Q: What are the target and the starting design?

A: The target is a cation transporter dimerization domain-containing protein from an unclassified Pseudoalteromonas, possibly just one domain of it. The binder is a nanobody, numbered sequentially along its chain. All structures and binding effects here are predictions, not measurements.

Target: APHKETQERIKQSLNEFPEVNGIHHMHFWSLDGERHVLTAHLELSDNFDVKELIKLKQEVAAKLSSYHLSHTTIEFEFLNENCRDEAE

Starting nanobody: QVQLVESGGSLVQPGGSLRLSCAASGRTSSLSDMGWFRQAPGKEREFVAAIRLSYGFTNYADSAKGRFTLSRDNTKNTVYLQMNSLKPDDTAVYYCAALEKDRSSTKARAYAYWGQGTQVTVSS

Folding the sequences together gives this model.
């Protein structure tokens, strides 16, 4: 179906980022048959600094701009978050 | 919990064809995707293709598009990689791999289950 195909194209676009190891908790649904809502968690491949994360957020937004999304919520999941906290 | 067994690797001439298969057993209901990676000597494992088990959507690496076709059987426990127009650069160990539910990835690090690999050699 077109809805499933669009969802898979979004996954492919997001997985093209070298900073992204994978996608989970992705939810994609229609508000009114034409506009869509996307929520997803992006698993990061490294613990990037703030400048890198700002750039990545901008690049992700640009990549997603070609889709008919009325609302997008993207959460980054950091590598080794618990290990980083324990090392301090 | 999930075992993956590949078969079909062989020596073929350039331009030839080969069909790889991968059978999954165990808790296969936990899988979202099955697919293939390959590793040439001295290189990292690279993504080749994966299929969404629930509805059959396929994703291919650029190197595979137009030459390789990934499919599955009716049980969704076996996937096949039909490789046509093979080139020497396709020489590698091919690994079957699987993702757990609610995930999507083209990165080897994300895949939970792996087979032992099957050697494909393309040489005259």
């Amino acid at each position: 179906a077109p809805h499933k195909e669009t969802q898979e194209r979004i996954k492919q676009s997001l997985n093209e980022f070298p900073e992204v190891n994978g996608i989970h908790h992705m939810h994609f649904w229609s508000l009114d048959g034409e506009r869509h809502v996307l929520t997803a968690h992006l698993e990061l491949s490294d613990n990037f600094d703030v400048k890198e994360l700002i750039k990545l957020k901008q690049e992700v937004a640009a990549k997603l701009s070609s889709y008919h999304l009325s609302h997008t919520t993207i959460e980054f999941e950091f590598l080794n978050e618990n290990c980083r906290d324990e090392a301090e | 919990q999930v075992q993956l067994v590949e078969s079909g690797g062989s020596l073929v001439q350039p331009g030839g064809s080969l069909r790889l298969s991968c059978a999954a057993s165990g808790r296969t209901s936990s899988l979202s995707d099955m697919g293939w990676f390959r590793q040439a000597p001295g290189k990292e494992r690279e993504f080749v293709a994966a299929i969404r088990l629930s509805y059959g959507f396929t994703n291919y690496a650029d190197s595979a598009k137009g030459r390789f076709t990934l499919s599955r059987d009716n049980t969704k426990n076996t996937v096949y990689l039909q490789m046509n127009s093979l080139k020497p650069d396709d020489t590698a160990v091919y690994y079957c791999a699987a993702l757990e539910k609610d995930r999507s990835s083209t990165k080897a690090r994300a895949y939970a289950y792996w087979g032992q690999g099957t050697q494909v050699t393309v040489s005259s």

Q: How does it sit?

A: In CDR2, Arg52, Tyr55, Phe57 and Asn59 lie against a target helix bearing Lys4, Glu8, Lys11 and Gln12. CDR3 runs from that helix's Asn15 along the target strand around Ile23, hydrogen bonding extensively to its backbone, and reaches the target's His25 and Glu43.

Q: What do R52Y, D102Q and S104H do?

A: They bring a large predicted loss, with no reliable pose. In the starting design, Arg52 forms a salt bridge with the target's Glu8, Asp102 hydrogen bonds to His25, and Ser104 bonds to Asn15 and the Ile23 backbone. No change can be blamed individually.

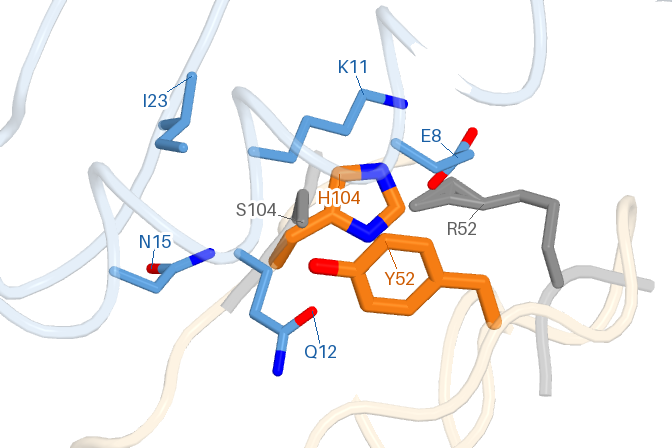
S104H and R52Y near target Glu8, Lys11 and Asn15, with old side chains gray, new ones orange and target residues blue. Dashes in these pictures mark polar contacts in a single prediction; the text goes by what most predictions agree on, which may be fewer bonds.

Q: And Y55P, S104K and S105V?

A: Computed binding goes down sharply, and placement becomes uncertain. Proline cannot reproduce Tyr55's hydrogen bond to the target's Glu8. Lys104 might be repelled by the target's Lys11, and valine lacks the hydroxyl of Ser105, which bonds to the target's Asn21 backbone.

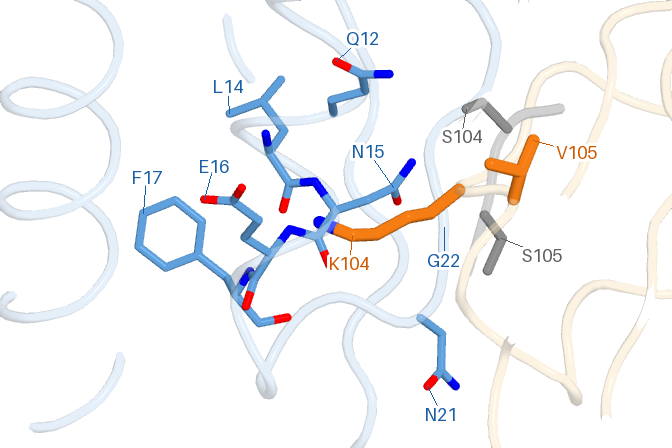
S104K and S105V, overlaid on the incumbent's pose near target Asn15 and Asn21.

Q: What about S104T alone?

A: It is a far poorer predicted binder, without a dependable pose. Ser104 rests against the target's Lys11 and pairs backbone to backbone with Ile23. Threonine keeps the hydroxyl, but branching so near the main chain may disturb that pairing.

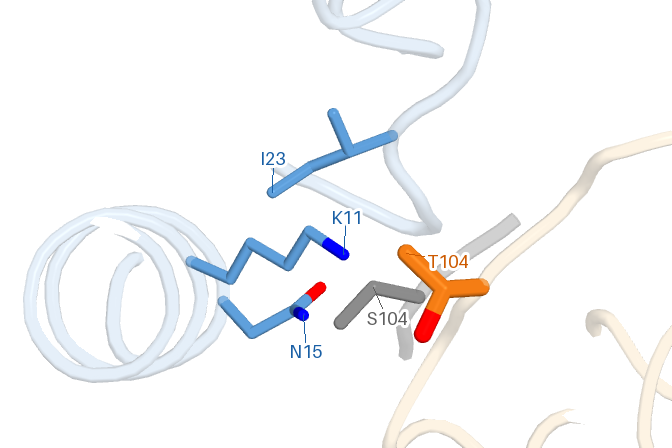
S104T beside target Lys11, Asn15 and Ile23.

Q: How do Y55D, S104W and R109N fare?

A: They give a predicted gain, and this variant becomes the incumbent, the design that further changes build on. Trp104 keeps the backbone pairing and spreads over the target's Lys11, Gln12, Asn15 and Ile23, suggesting room for a broad ring. Asp55 trades tyrosine's Glu8 contacts for a salt bridge with Lys4. Asn109 loses arginine's bond to the target's Ser45 backbone and only grazes Asn21. The binder's Thr106 also gains hydrogen bonds to Asn15. The credit cannot be divided among the changes.

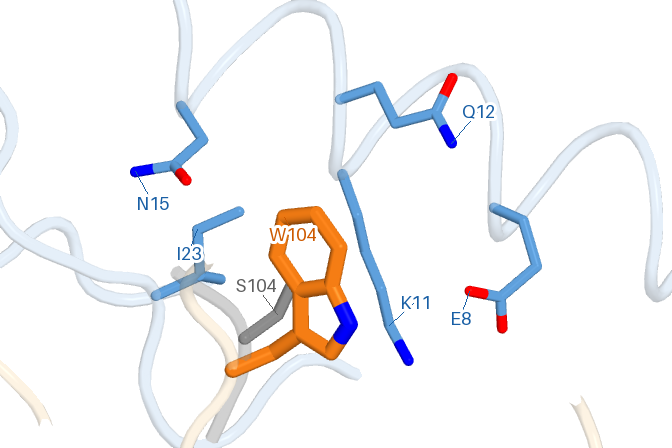
S104W among target Lys11, Gln12, Asn15 and Ile23.

Q: What does F57W do?

A: Computed binding goes up, and Trp57 is carried forward. Phenylalanine lies against the target's Lys4 and Glu8, while tryptophan also reaches Glu5. The larger ring probably covers more of the hydrocarbon stems of these charged residues.

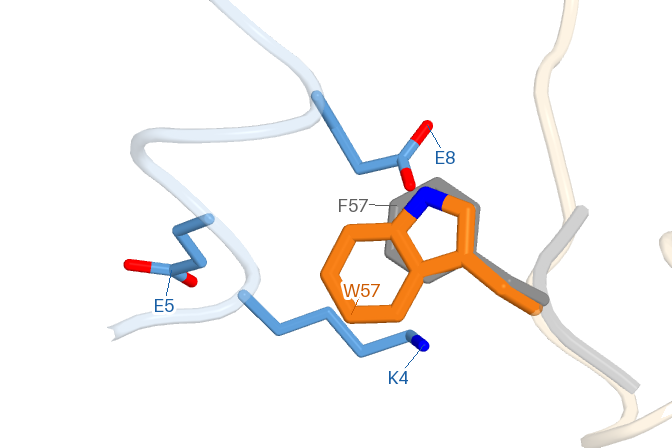
F57W against target Lys4, Glu5 and Glu8.

Q: And W57Y, N59R and N109D?

A: The result is a predicted loss, so the incumbent stands. Tyr57 no longer reaches the target's Glu5. Arg59 gives up asparagine's hydrogen bond to Gln12 and finds no stable partner, while Asp109 still only brushes Asn21. A new bond from the binder's Trp104 to Glu8 apparently does not compensate.

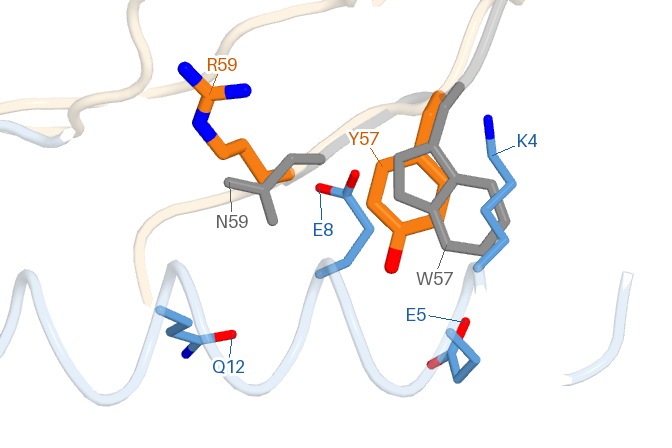
W57Y and N59R near target Lys4, Glu5, Glu8 and Gln12.

Q: What happens with R52Y, R103V and A110S?

A: This variant is a better predicted binder and takes over as incumbent. Arg52 pairs with the target's Glu8 but sits near the like charges of Lys4 and Lys11. Neutral Tyr52 hydrogen bonds to Glu8 and Lys11, plausibly easing that repulsion. Val103 gives up arginine's salt bridge with the target's Glu43 and leans on His24. Ser110 bonds to Glu43 and the Asn21 backbone, where alanine makes little contact. R52Y also appears in an earlier losing variant, so its companions evidently matter.

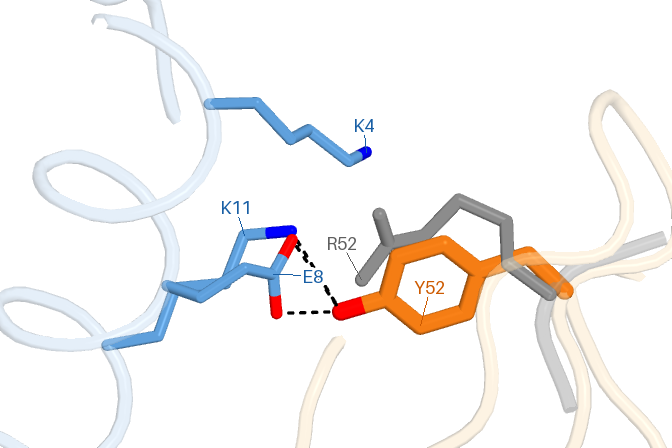
R52Y beside target Lys4, Glu8 and Lys11.

Q: What about D102S and T106V?

A: The predicted loss is large, with no trustworthy pose. The incumbent's Asp102 lies against the target's His25 and pairs with its backbone, and serine offers less surface and no charge. Valine resembles Thr106 in shape but cannot make its side-chain hydrogen bond to Asn15. Either change could be responsible.

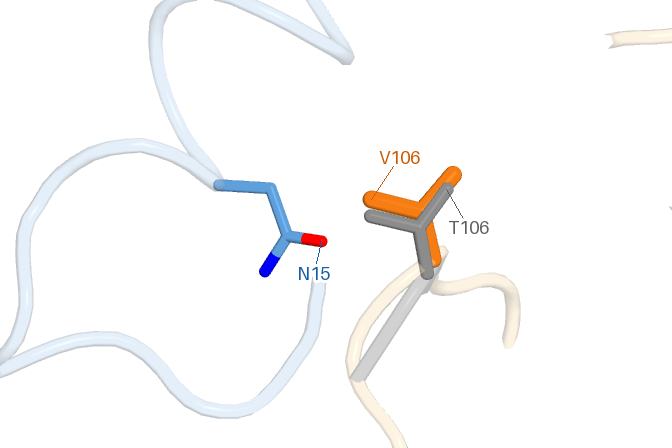
T106V, overlaid on the incumbent's pose beside target Asn15.

Q: And D55N with D102L?

A: Computed binding falls steeply, and the pose is unresolved. Asn55 lacks the charge for aspartate's salt bridge with the target's Lys4, while Leu102 replaces the polar group beside His25 with hydrocarbon. Their effects cannot be separated.

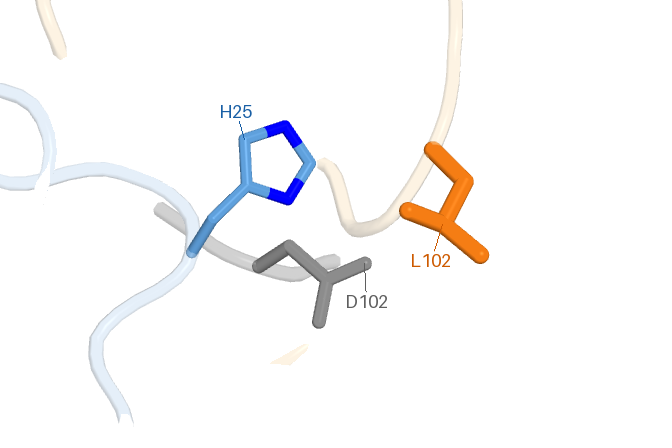
D102L, overlaid on the incumbent's pose beside target His25.

Q: How do W57F and V103Y compare with the incumbent?

A: They make a poorer predicted binder. Tyr103 extends beyond valine's contact with the target's His24 to touch Gly22 and hydrogen bond to Glu43. However, the binder's Ser110 loses its own Glu43 bond, and Lys107 stops resting on Asn21, so tyrosine may displace useful contacts. Phe57 touches Lys4 and Glu8 as tryptophan does here, though its smaller ring could also cost something.

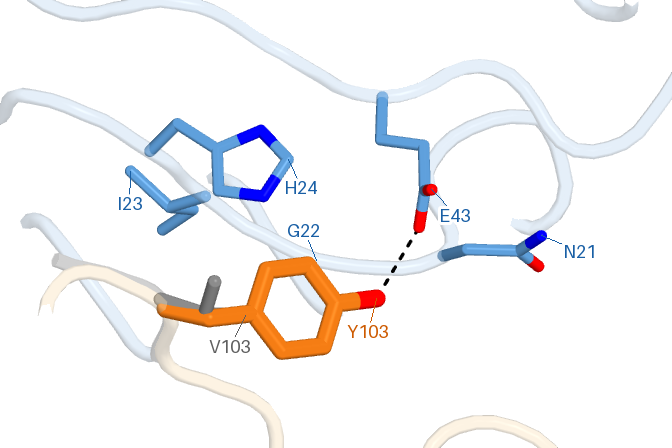
V103Y near target Gly22, His24 and Glu43.

Q: What do V103I and S105E do?

A: Together they cause a large predicted loss and leave no credible pose. Isoleucine only modestly enlarges the valine against the target's His24. Glutamate seems the likelier problem, putting a long, charged side chain where Ser105 bonds to the target's Asn15 and Asn21 backbone.

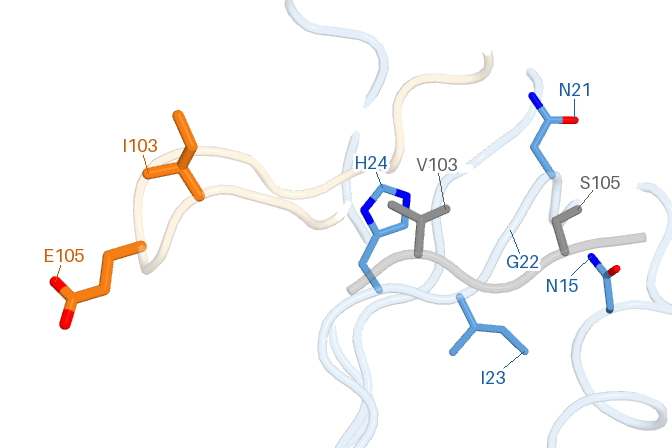
S105E and V103I, overlaid on the incumbent's pose near target Asn15, Asn21 and His24.

Q: And W104Q, S105L and S110Q?

A: Computed binding goes far down, with no settled placement. Glutamine lacks Trp104's broad face against the target helix, and leucine lacks Ser105's hydroxyl. Gln110 may be too long to reproduce serine's bonds to the target's Asn21 and Glu43.

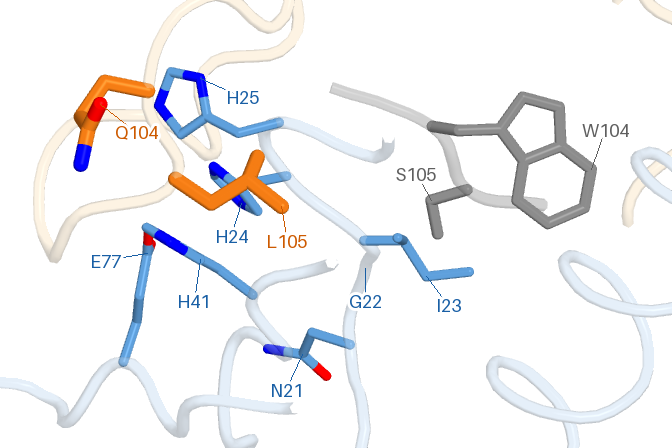
W104Q and S105L, overlaid on the incumbent's pose near target Asn21, Ile23 and His25.

Q: What about T106G?

A: That change alone yields a much poorer predicted binder, whose pose is uncertain. Thr106 holds the target's Asn15 through both backbone and side chain. Glycine removes the side chain and may leave the loop too flexible to keep its backbone in place.

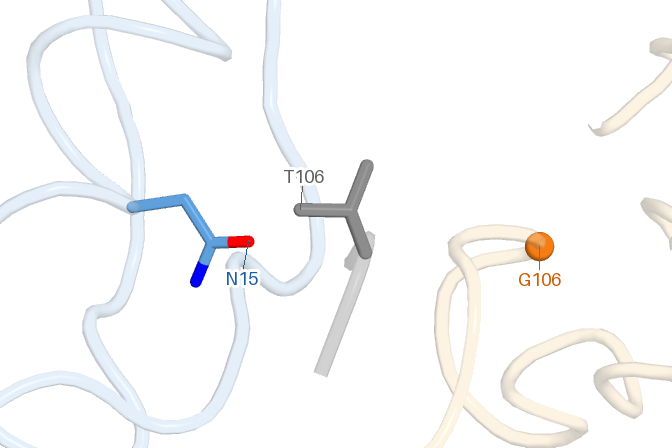
T106G, overlaid on the incumbent's pose beside target Asn15.

Q: How do Y52D and T106R fare?

A: Computed binding goes up, and both enter the incumbent. Asp52 exchanges tyrosine's bonds with the target's Glu8 and Lys11 for a salt bridge with Lys4, despite Glu8's like charge nearby. Arg106 keeps only the backbone bond to Asn15, so threonine's hydroxyl is dispensable here, and the binder's Ser105 also loses its Asn15 bond. The salt bridge may outweigh these losses, but the contacts do not fully explain the gain.

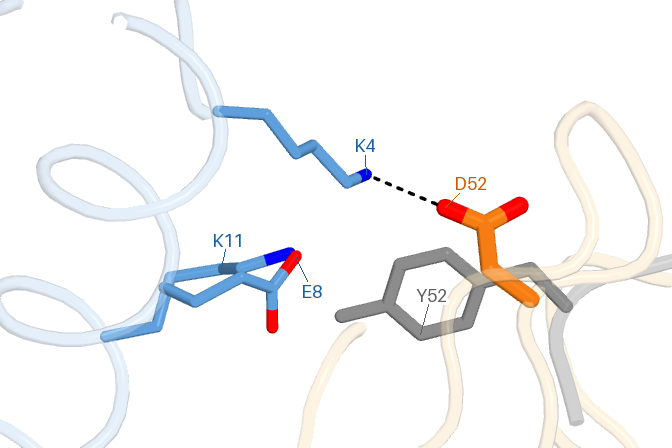
Y52D beside target Lys4, Glu8 and Lys11.

Q: What does S105R do?

A: It produces a large predicted loss, with no convincing pose. Ser105 hydrogen bonds to the target's Asn21 backbone, and arginine is probably too bulky to sit so close to that strand.

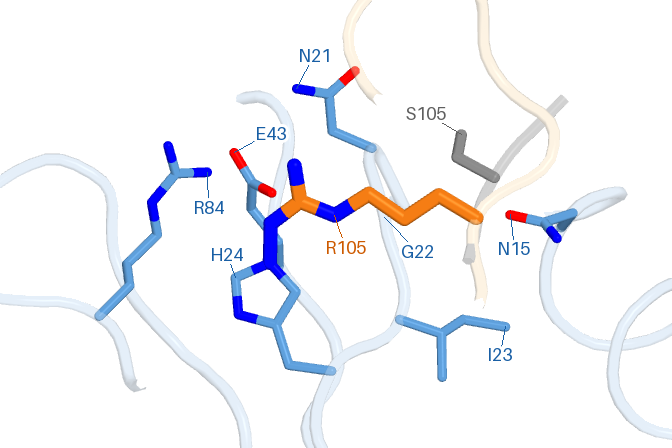
S105R near target Asn15, Asn21, Ile23 and Glu43.

Q: And S105G with S110K?

A: This is a far poorer predicted binder, lacking a reliable pose. Both serines bond to the target's Asn21 backbone, and Ser110 also to Glu43. Lysine could in principle pair with Glu43, but it may not fit, or losing Ser105's hydroxyl may dominate.

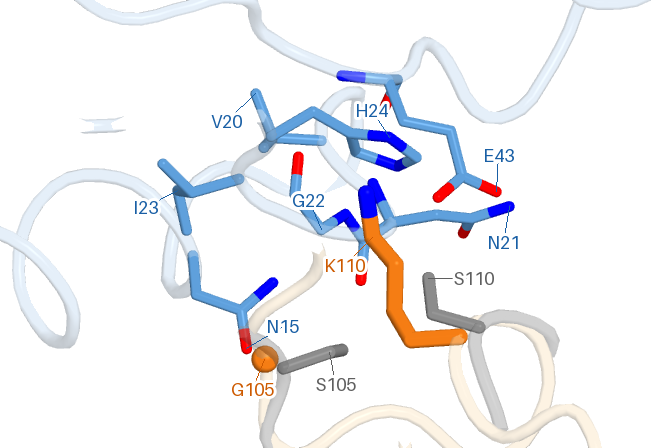
S110K and S105G, overlaid on the incumbent's pose near target Asn21 and Glu43.

Q: Which design is best overall?

A: The incumbent that gained Y52D and T106R, a far better predicted binder than the start, with a confidently modelled interface. Relative to the start, it carries R52D, Y55D, F57W, R103V, S104W, T106R, R109N and A110S.

Final nanobody: QVQLVESGGSLVQPGGSLRLSCAASGRTSSLSDMGWFRQAPGKEREFVAAIDLSDGWTNYADSAKGRFTLSRDNTKNTVYLQMNSLKPDDTAVYYCAALEKDVWSRKANSYAYWGQGTQVTVSS

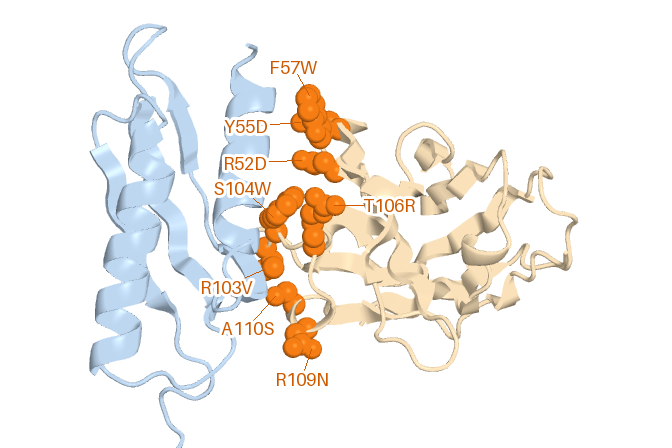
The final complex, with the target pale blue, the binder pale orange and side chains that differ from the start as orange spheres.

Q: What does this target want from a binder?

A: In CDR2, the predictions favor aspartates at 52 and 55 facing the target's Lys4, and tryptophan at 57 across Lys4, Glu5 and Glu8. In CDR3, they favor Trp104 against the helix, compact Val103 on His24, and small hydroxyl side chains, Ser105 and Ser110, at the Asn21 backbone. Of these preferences, only Trp57 is isolated as a gain.

They also favor preserving CDR3's backbone-directed bonds: Asp102 to the target's His25, Trp104 to Ile23, Arg106 to Asn15, and Lys107, never varied, to Asn15, Phe17 and Val20. The clearest things to avoid are threonine at 104, arginine at 105 and glycine at 106. Every variant replacing Asp102 or Ser105 also shows a large predicted loss, though usually alongside other changes.